Engineer: The target is a two-component protein kinase from Paenibacillus: MIKSMSMNNTSTVKSNEYGLSARELEVLHKLASGLRNQDIAEALFLSEGTVKNYISSTYSKLQVKGRREAARIARDSGILDHK

The starting antibody Fv, numbered sequentially along each chain, is: VH: QVQLVQSGAEVKKPGSSVKVSCKASGGDFEFSPISWVRQAPGQGLEYLGWINIEDDYTKYNEKFKGRVTITADKSTSTAYMELSSLRSEDTAVYYCARFETLELLYDTYEYYWGQGTMVTVSS VL: DVVMTQSPLSLPVTLGQPASISCRSSQSLLNAAGDTLLYWFQQRPGQSPRRLIYKASNRFSGVPDRFSGSGSGTDFTLKISRVEAEDVGVYYCMQMLGMRFTFGQGTKLEIK

Predicted structure:
């Protein structure tokens, strides 16, 4: 576990403390909503392979290994708040 | 402001191919698919296919399988539709259209249409 | 493929009166996210289509509030509460389920 989290002070703490790209935030939002990879791919007009790549990158940046932990961090951190 | 500007009208002979361009300006081009729709004179709208410029992922209407090819060039924000083995019934106005997500997490959307490109197939 | 069927195909309406257009799909348009993937477009004579309604009942930005969409599952309706001269044109429903797009045949609205 060497990947540094990117905390960007040019944005609010709850908007992107993990350095997720805009696309990774959309993928995390759909993961947290319980959608399967195929459903995410359909919602974003992407191949399922591309979605898996975004999921892997998202897990790496969140330093988690699975969907349940990723969803928990998303909820607890407020990173998906649409104020 | 999003705009979709298409290439000019074309007159083609049966058996040839046509390639129509659609240049997008404004908005977030990388993450929104561009679709292609045609309309024969006096007829309804018919979907051809779409491409997501982000990963070059495409989907085609099965009716046109083997005759339509949709591509994109990220550096110029331009999508292309090529229709081969043209017949007279391919005479139509060809539109590009773009489904655009305006807000990352608020599910706010737009749908933009190009001005259309008339393709006439005649001998 | 999902078949989209509109009725009526021709709709003459008196200016200032309501209009109602039906669209029926051969299968439910509800996706796994809970969205109903039904859209309405308007095409005025000689123009490109333009957006009206997304996800069955939501007006796109700039669409007058006299336009409303309703329905769920397989049965959908576009209503115009008070038809104006500028509303003349052809109205299309479209589905997006499974990243595949199909249109209804269109309903031609005209002032009688």
């Amino acid at each position: 576990m060497i990947k540094s989290m990117s905390m960007n002070n040019t944005s609010t703490v709850k908007s992107n403390e993990y350095g997720l790209s805009a696309r990774e935030l959309e993928v995390l939002h759909k993961l947290a909503s319980g959608l399967r990879n195929q459903d995410i791919a359909e919602a974003l007009f992407l191949s399922e392979g591309t979605v898996k790549n975004y999921i892997s990158s998202t897990y790496s940046k969140l330093q988690v290994k699975g969907r349940r932990e990723a969803a928990r961090i998303a909820r607890d951190s407020g990173i998906l708040d649409h104020k | 402001q999003v705009q979709l500007v298409q290439s000019g009208a074309e007159v083609k002979k049966p058996g040839s191919s046509v390639k129509v361009s659609c240049k997008a300006s404004g908005g977030d081009f990388e993450f929104s698919p561009i679709s292609w729709v045609r309309q024969a004179p006096g007829q309804g709208l018919e979907y051809l296919g779409w491409i997501n410029i982000e990963d070059d992922y495409t989907k085609y209407n099965e009716k046109f399988k083997g005759r339509v090819t949709i591509t994109a060039d990220k550096s110029t924000s331009t999508a292309y539709m090529e229709l081969s083995s043209l017949r007279s019934e391919d005479t139509a106005v060809y539109y590009c259209a773009r489904f655009e997500t305006l807000e990352l997490l608020y599910d706010t959307y737009e749908y933009y249409w190009g001005q259309g490109t008339m393709v006439t197939v005649s001998s | 493929d999902v078949v989209m069927t509109q009725s009526p195909l021709s709709l003459p309406v008196t200016l200032g009166q309501p209009a109602s257009i039906s669209c029926r799909s051969s299968q439910s348009l509800l996706n796994a996210a809970g969205d109903t993937l039904l859209y309405w477009f308007q095409q005025r004579p000689g123009q490109s289509p333009r957006r009206l309604i997304y996800k069955a009942s939501n007006r796109f930005s700039g669409v007058p509030d006299r336009f409303s969409g309703s329905g769920s599952g397989t049965d959908f309706t576009l209503k115009i509460s008070r038809v104006e001269a500028e509303d003349v044109g052809v109205y299309y429903c479209m589905q997006m389920l499974g990243m595949r797009f199909t249109f209804g045949q269109g309903t031609k609205l005209e002032i009688k």

Analyst: All structures and binding effects here are predicted by computation, not measured in a laboratory.

Engineer: The first round puts leucine in place of VH Glu54 in CDR-H2, with asparagine in place of VL Met96 and methionine in place of VL Phe101 in CDR-L3. What happens?

Analyst: Predicted binding is far weaker, so the starting design stays. VH Glu54 forms a salt bridge with target Arg23 and a hydrogen bond with target Tyr54, and leucine can do neither. Both original VL residues rest against target Phe45. The variant cannot be placed reliably, and the damage cannot be assigned to one substitution.

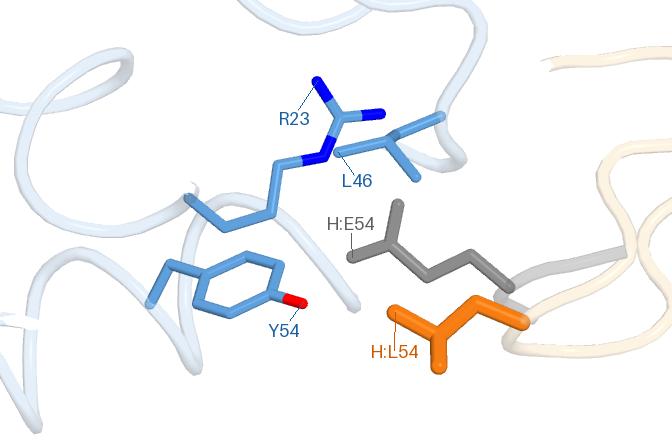
Leucine in place of VH Glu54, overlaid on the earlier pose, with the old side chain gray, the new one orange, and target Arg23, Leu46 and Tyr54 blue. Each close-up shows one of several predicted models, with close polar atoms joined by dashes; only those that persist from model to model count as bonds in the text.

Engineer: What about proline in place of VH Tyr109, in CDR-H3?

Analyst: It scores above the start and becomes the best design so far. Neither residue steadily touches the target, but the pose shifts. VH Thr101 gains a hydrogen bond to target Arg23, and VH Leu102 settles against target Ala22 and Arg23, while VH Leu104, Leu105 and Tyr106 leave target Ala22, His29 and His82, respectively. Proline restricts the backbone, so it may help by reshaping the loop.

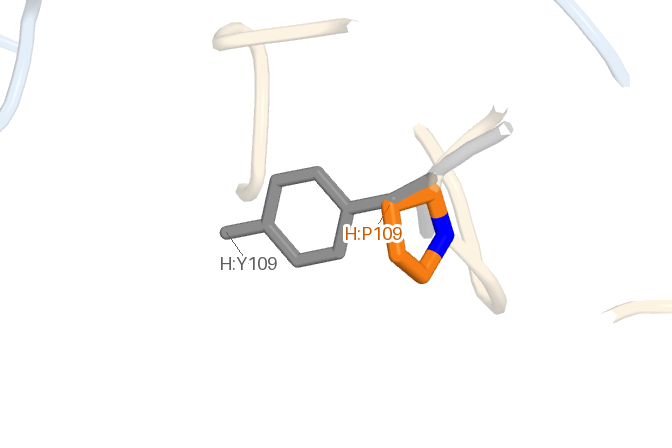
Proline in place of VH Tyr109, with the old binder overlaid on the new pose.

Engineer: And threonine in place of VH Asp28 in CDR-H1, proline in place of VH Tyr106, and glycine in place of VL Met96?

Analyst: That underperforms the best design so far in silico and is dropped. Glycine removes the VL side chain's contact with target Phe45, a plausible cost. VH position 28 also loses a faint contact with target Lys3, and VH position 106 trades target Met1 and Ile2 for His82, so the cause is uncertain.

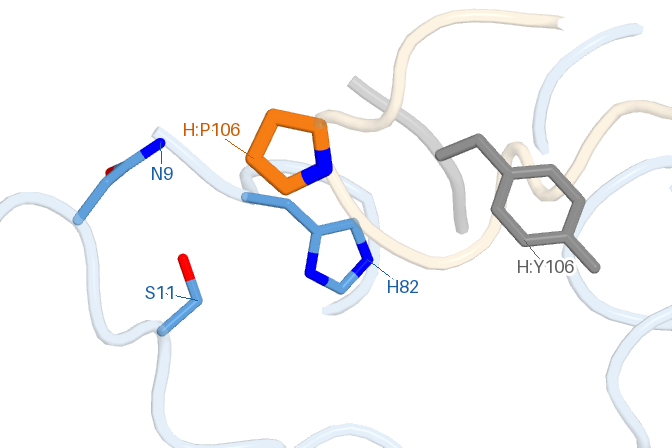
Proline in place of VH Tyr106, overlaid near target Asn9, Ser11 and His82.

Engineer: How about lysine in place of VH Tyr57 in CDR-H2, with aspartate in place of VH Glu103 and phenylalanine in place of VH Tyr106 in CDR-H3?

Analyst: The set is predicted to be very damaging. Lysine loses the tyrosine's packing against target Leu46 and Ser47, aspartate loses a salt bridge to target Lys30, and phenylalanine finds no lasting partner. The binder shifts, and VH Asn52 gives up its hydrogen bonds to the backbone of target Leu44 and Phase45. Its new bond to target Ser47 apparently cannot compensate.

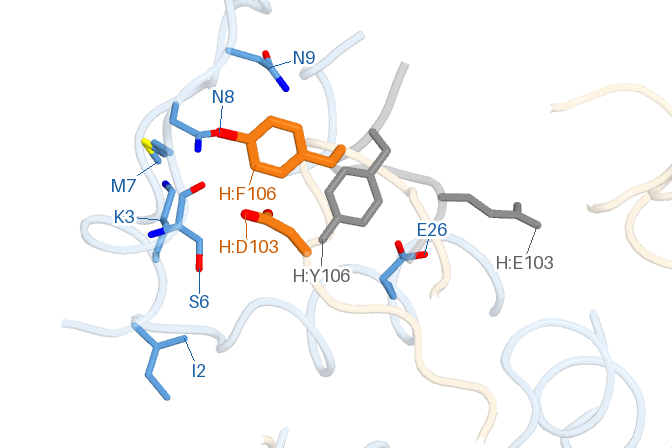
Phenylalanine in place of VH Tyr106 and aspartate in place of VH Glu103, near target Ile2, Lys3 and Glu26.

Engineer: Next, histidine in place of VH Phe31 in CDR-H1, glutamate in place of VH Asp55, and tryptophan in place of VH Tyr57?

Analyst: Predicted binding is greatly reduced. Histidine still meets target Arg23, and glutamate keeps the hydrogen bonds to target Ser47 and Thr50. Tryptophan, however, leaves target Leu46 and Ser47 and only grazes Phase45, while VH Asn52 loses its bond to target Leu44. The larger side chains may disturb the fit of CDR-H2.

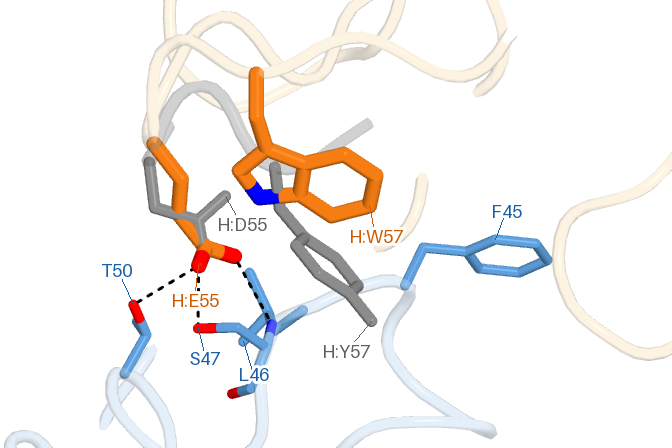
Glutamate in place of VH Asp55 and tryptophan in place of VH Tyr57, with target Phe45, Leu46, Ser47 and Thr50.

Engineer: What of tyrosine in place of both VH Glu54 and VH Asp55, plus isoleucine in place of VH Leu105?

Analyst: It scores far below the best design so far, with no dependable pose. The two acids bond to target Arg23, Tyr54, Ser47 and Thr50, a network that bulky neutral rings probably cannot reproduce. Any effect at VH Leu105, which lies against target Ser4 and Ala22, cannot be separated out.

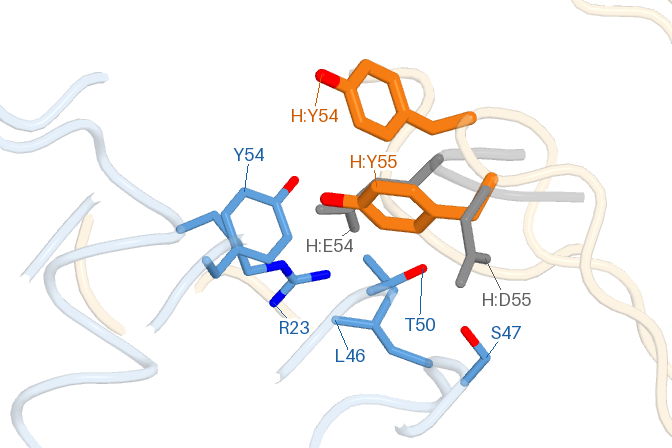
Tyrosines in place of VH Glu54 and Asp55, overlaid near target Arg23, Ser47, Thr50 and Tyr54.

Engineer: And aspartate in place of both VH Glu54 and VH Glu103, with arginine in place of VL Phe101?

Analyst: Predicted binding is much weaker, and the new contacts are unclear. Aspartate keeps the charge but may be too short to reach target Arg23 from VH position 54, or target Lys30 from VH position 103. Arginine brings a charge where an aromatic ring meets target Phe45, which could also hurt.

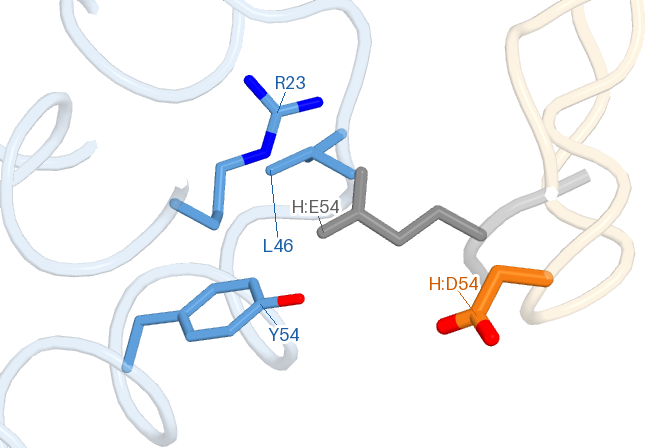
Aspartate in place of VH Glu54, overlaid near target Arg23, Leu46 and Tyr54.

Engineer: Suppose we have tyrosine in place of VH Asp55, leucine in place of VH Tyr57, and tryptophan in place of VL Met99 in CDR-L3?

Analyst: This underperforms badly in silico and yields no trustworthy pose. The VH substitutions remove the carboxylate and ring that hold target Ser47, and tryptophan may crowd the space where flexible methionine fits against target Glu42 and Phase45.

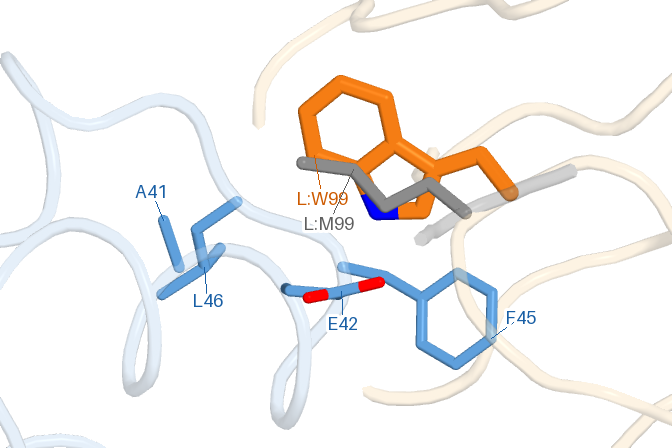
Tryptophan in place of VL Met99, with target Ala41, Glu42, Phase45 and Leu46.

Engineer: What does proline in place of VH Tyr106 do alone?

Analyst: Predicted binding is essentially unchanged, and tyrosine stays. The contacts with target Met1 and Ile2 vanish, so they seem dispensable. The third round's loss therefore more likely involves VL Gly96 or VH Thr28.

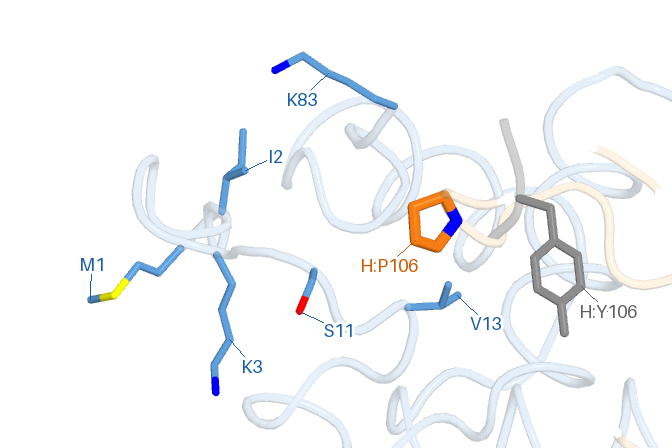
Proline in place of VH Tyr106, near target Met1, Ile2 and Lys3.

Engineer: How about glutamate in place of both VH Asp28 and VH Leu105, and glycine in place of VH Pro33 in CDR-H1?

Analyst: Predicted binding is reduced. Glycine loses proline's contact with target Phe45, VH Glu105 leaves target Ser4 and Ala22, and VH Glu28 has no steady partner. The pose shifts, lifting VH Leu104 off target Leu25 and Glu26. Lost nonpolar packing may explain the decline.

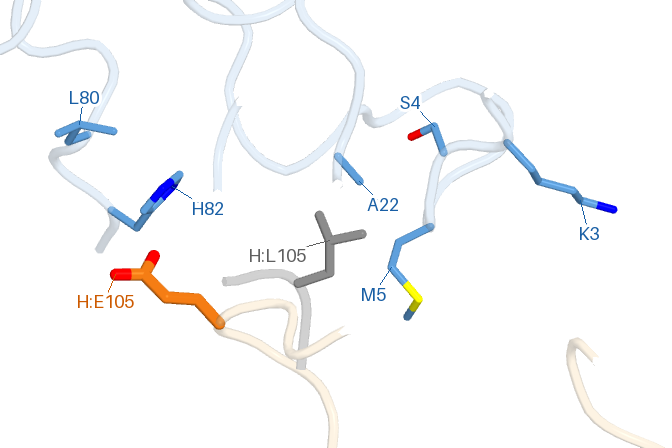
Glutamate in place of VH Leu105, near target Ser4, Ala22 and His82.

Engineer: And glycine in place of VH Glu103, with asparagine in place of both VH Leu105 and VL Gly98 in CDR-L3?

Analyst: These are predicted to be tolerated, without a gain, and are not kept. The salt bridge to target Lys30 goes, as does the leucine's packing, while VL position 98 still only brushes target Glu42. Neither original VH side chain appears essential.

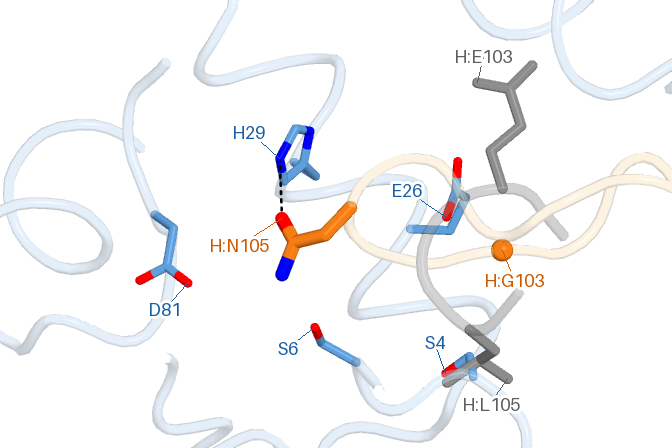
Asparagine in place of VH Leu105 and glycine in place of VH Glu103, overlaid near target Ser4, Ser6 and Glu26.

Engineer: What about just threonine in place of VH Glu103?

Analyst: It scores about level, so the best design so far stands. Glutamate pairs with target Lys30 but sits near the like-charged target Glu26. Threonine drops the salt bridge, keeps the backbone hydrogen bond to that Glu26 and adds one from its side chain. The effects may cancel.

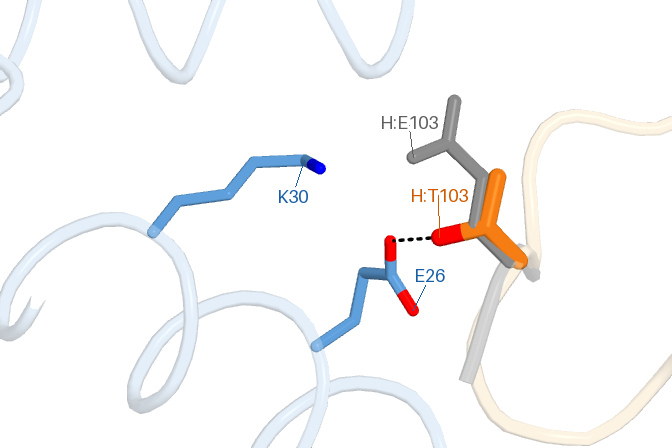
Threonine in place of VH Glu103, with target Glu26 and Lys30.

Engineer: Next, valine in place of VH Pro33, phenylalanine in place of VH Trp50 in CDR-H2, and glutamine in place of VH Glu103?

Analyst: Predicted binding is improved, and all three join VH Pro109 in the best design so far. Valine and phenylalanine keep the contacts with target Phe45, which VH Asn52 now also lies against, and VH Asp55 gains packing with target Leu46. Glutamine keeps the backbone bond to target Glu26 while shedding both repulsion and salt bridge. Since threonine removes that charge without benefit, a snugger fit around target Phe45 is plausible, though no substitution is isolated.

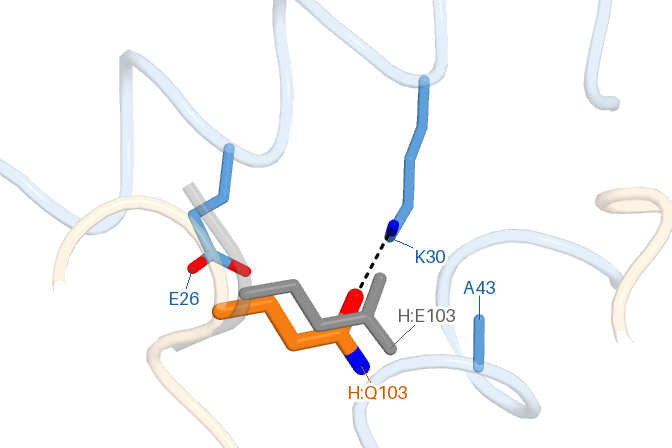
Glutamine in place of VH Glu103, with target Glu26, Lys30 and Ala43.

Engineer: From there, isoleucine in place of both VH Asn52 and VH Leu102, and leucine in place of VH Asp55?

Analyst: The combination is predicted to be severely damaging, and its pose is unresolved. Nonpolar side chains cannot replace the CDR-H2 hydrogen bonds to target Leu44, Phe45, Ser47 and Thr50, which is the likeliest problem. Different branching at VH position 102 might also upset packing against target Ala22, Arg23 and Glu26.

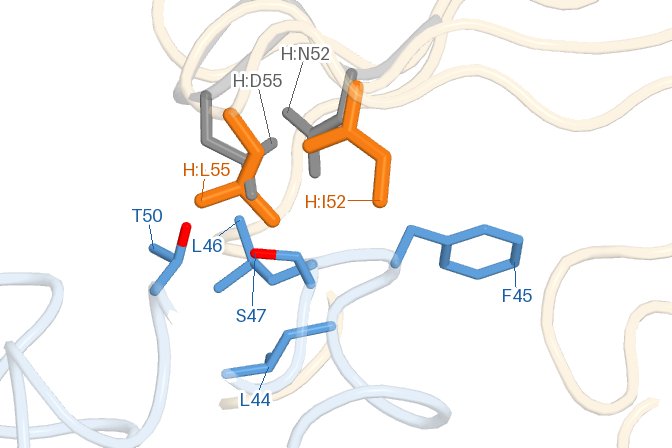
Leucine in place of VH Asp55 and isoleucine in place of VH Asn52, overlaid near target Leu44, Phe45, Ser47 and Thr50.

Engineer: What of tyrosine in place of VH Phe50, aspartate in place of VH Asn52, and leucine in place of VL Ala33 in CDR-L1?

Analyst: That scores far below the best design so far, and no reliable complex emerges. Aspartate lacks the amide with which asparagine can donate hydrogen bonds to the target backbone, and tyrosine adds a hydroxyl near the nonpolar target Phe45. Either could be costly. VL Ala33 only skims target Leu35, and the leucine's effect is unknown.

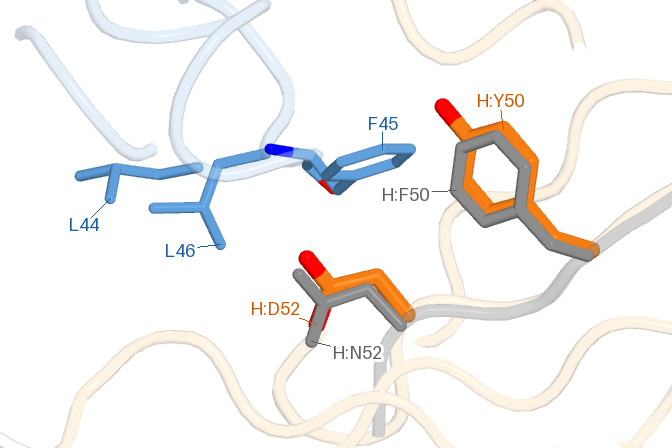
Aspartate in place of VH Asn52 and tyrosine in place of VH Phe50, overlaid near target Leu44, Phe45 and Leu46.

Engineer: And tyrosine in place of VH Phe31?

Analyst: Predicted binding is about the same, so phenylalanine stays. Either ring lies against target Arg23, and the hydroxyl seems to add nothing.

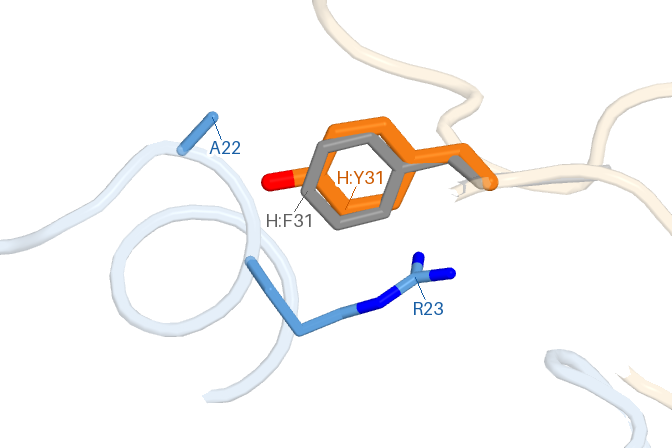
Tyrosine in place of VH Phe31, with target Ala22 and Arg23.

Engineer: How does arginine in place of VH Asn52 fare?

Analyst: Predicted binding is far weaker. Arginine still bonds to the backbone of target Phe45 but loses target Leu44. The binder moves, pulling VH Val33 and Phe50 off target Phe45, and VH Phe31 off target Arg23, though some contacts form elsewhere. This single substitution suggests that a long, charged side chain does not fit here.

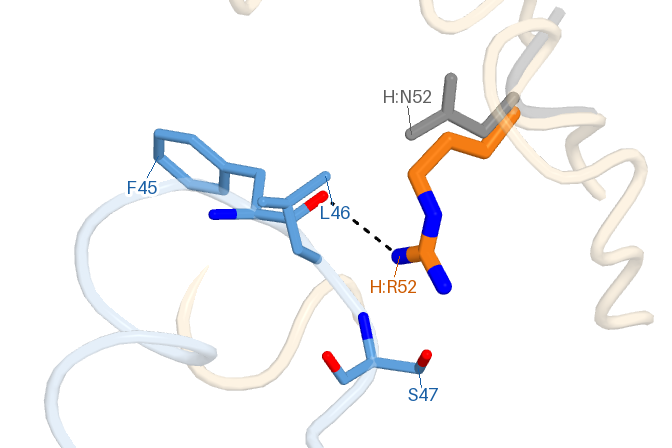
Arginine in place of VH Asn52, overlaid near target Phe45, Leu46 and Ser47.

Engineer: Which design is best overall?

Analyst: The one with VH Val33, Phe50, Gln103 and Pro109 and an unaltered VL, which far outperforms the start in silico: VH: QVQLVQSGAEVKKPGSSVKVSCKASGGDFEFSVISWVRQAPGQGLEYLGFINIEDDYTKYNEKFKGRVTITADKSTSTAYMELSSLRSEDTAVYYCARFETLQLLYDTPEYYWGQGTMVTVSS VL: DVVMTQSPLSLPVTLGQPASISCRSSQSLLNAAGDTLLYWFQQRPGQSPRRLIYKASNRFSGVPDRFSGSGSGTDFTLKISRVEAEDVGVYYCMQMLGMRFTFGQGTKLEIK

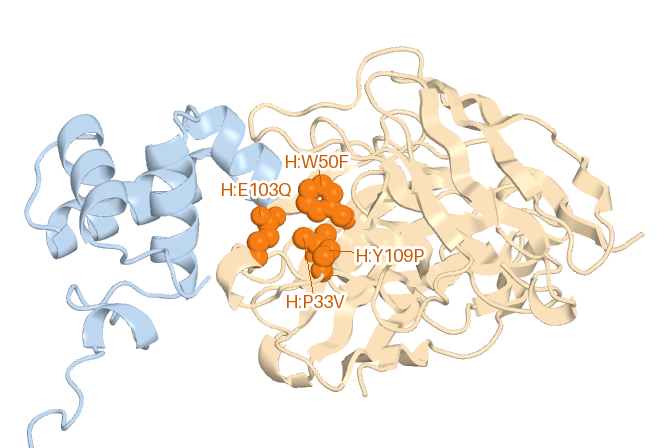
The final complex, with the target pale blue, the binder pale orange, and side chains that differ from the start as orange spheres.

Engineer: What does this target want from a binder?

Analyst: The predictions favor a nonpolar pocket around target Phe45, built from VH Val33, Phe50 and Phe99 and VL Met96, Met99 and Phe101. Beside it, they favor precisely sized polar groups: the amide of VH Asn52 for the backbone of target Leu44 and Phe45, the long acid VH Glu54 for target Arg23 and Tyr54, and the short acid VH Asp55 for target Ser47 and Thr50. The ring of VH Tyr57 covers target Leu46 and Ser47, and phenylalanine or tyrosine at VH position 31 suits target Arg23.

In CDR-H3 they favor VH Pro109, which seems to set VH Thr101 and Leu102 against the target helix bearing Ala22 and Arg23. VH positions 103, 105 and 106 accept some variety.

They argue against replacing VH Asn52, changing the size or charge of VH positions 54, 55 and 57, and putting glycine or polar groups in the pocket. Apart from arginine at VH position 52, those warnings rest on combined substitutions, so each individual cost is uncertain.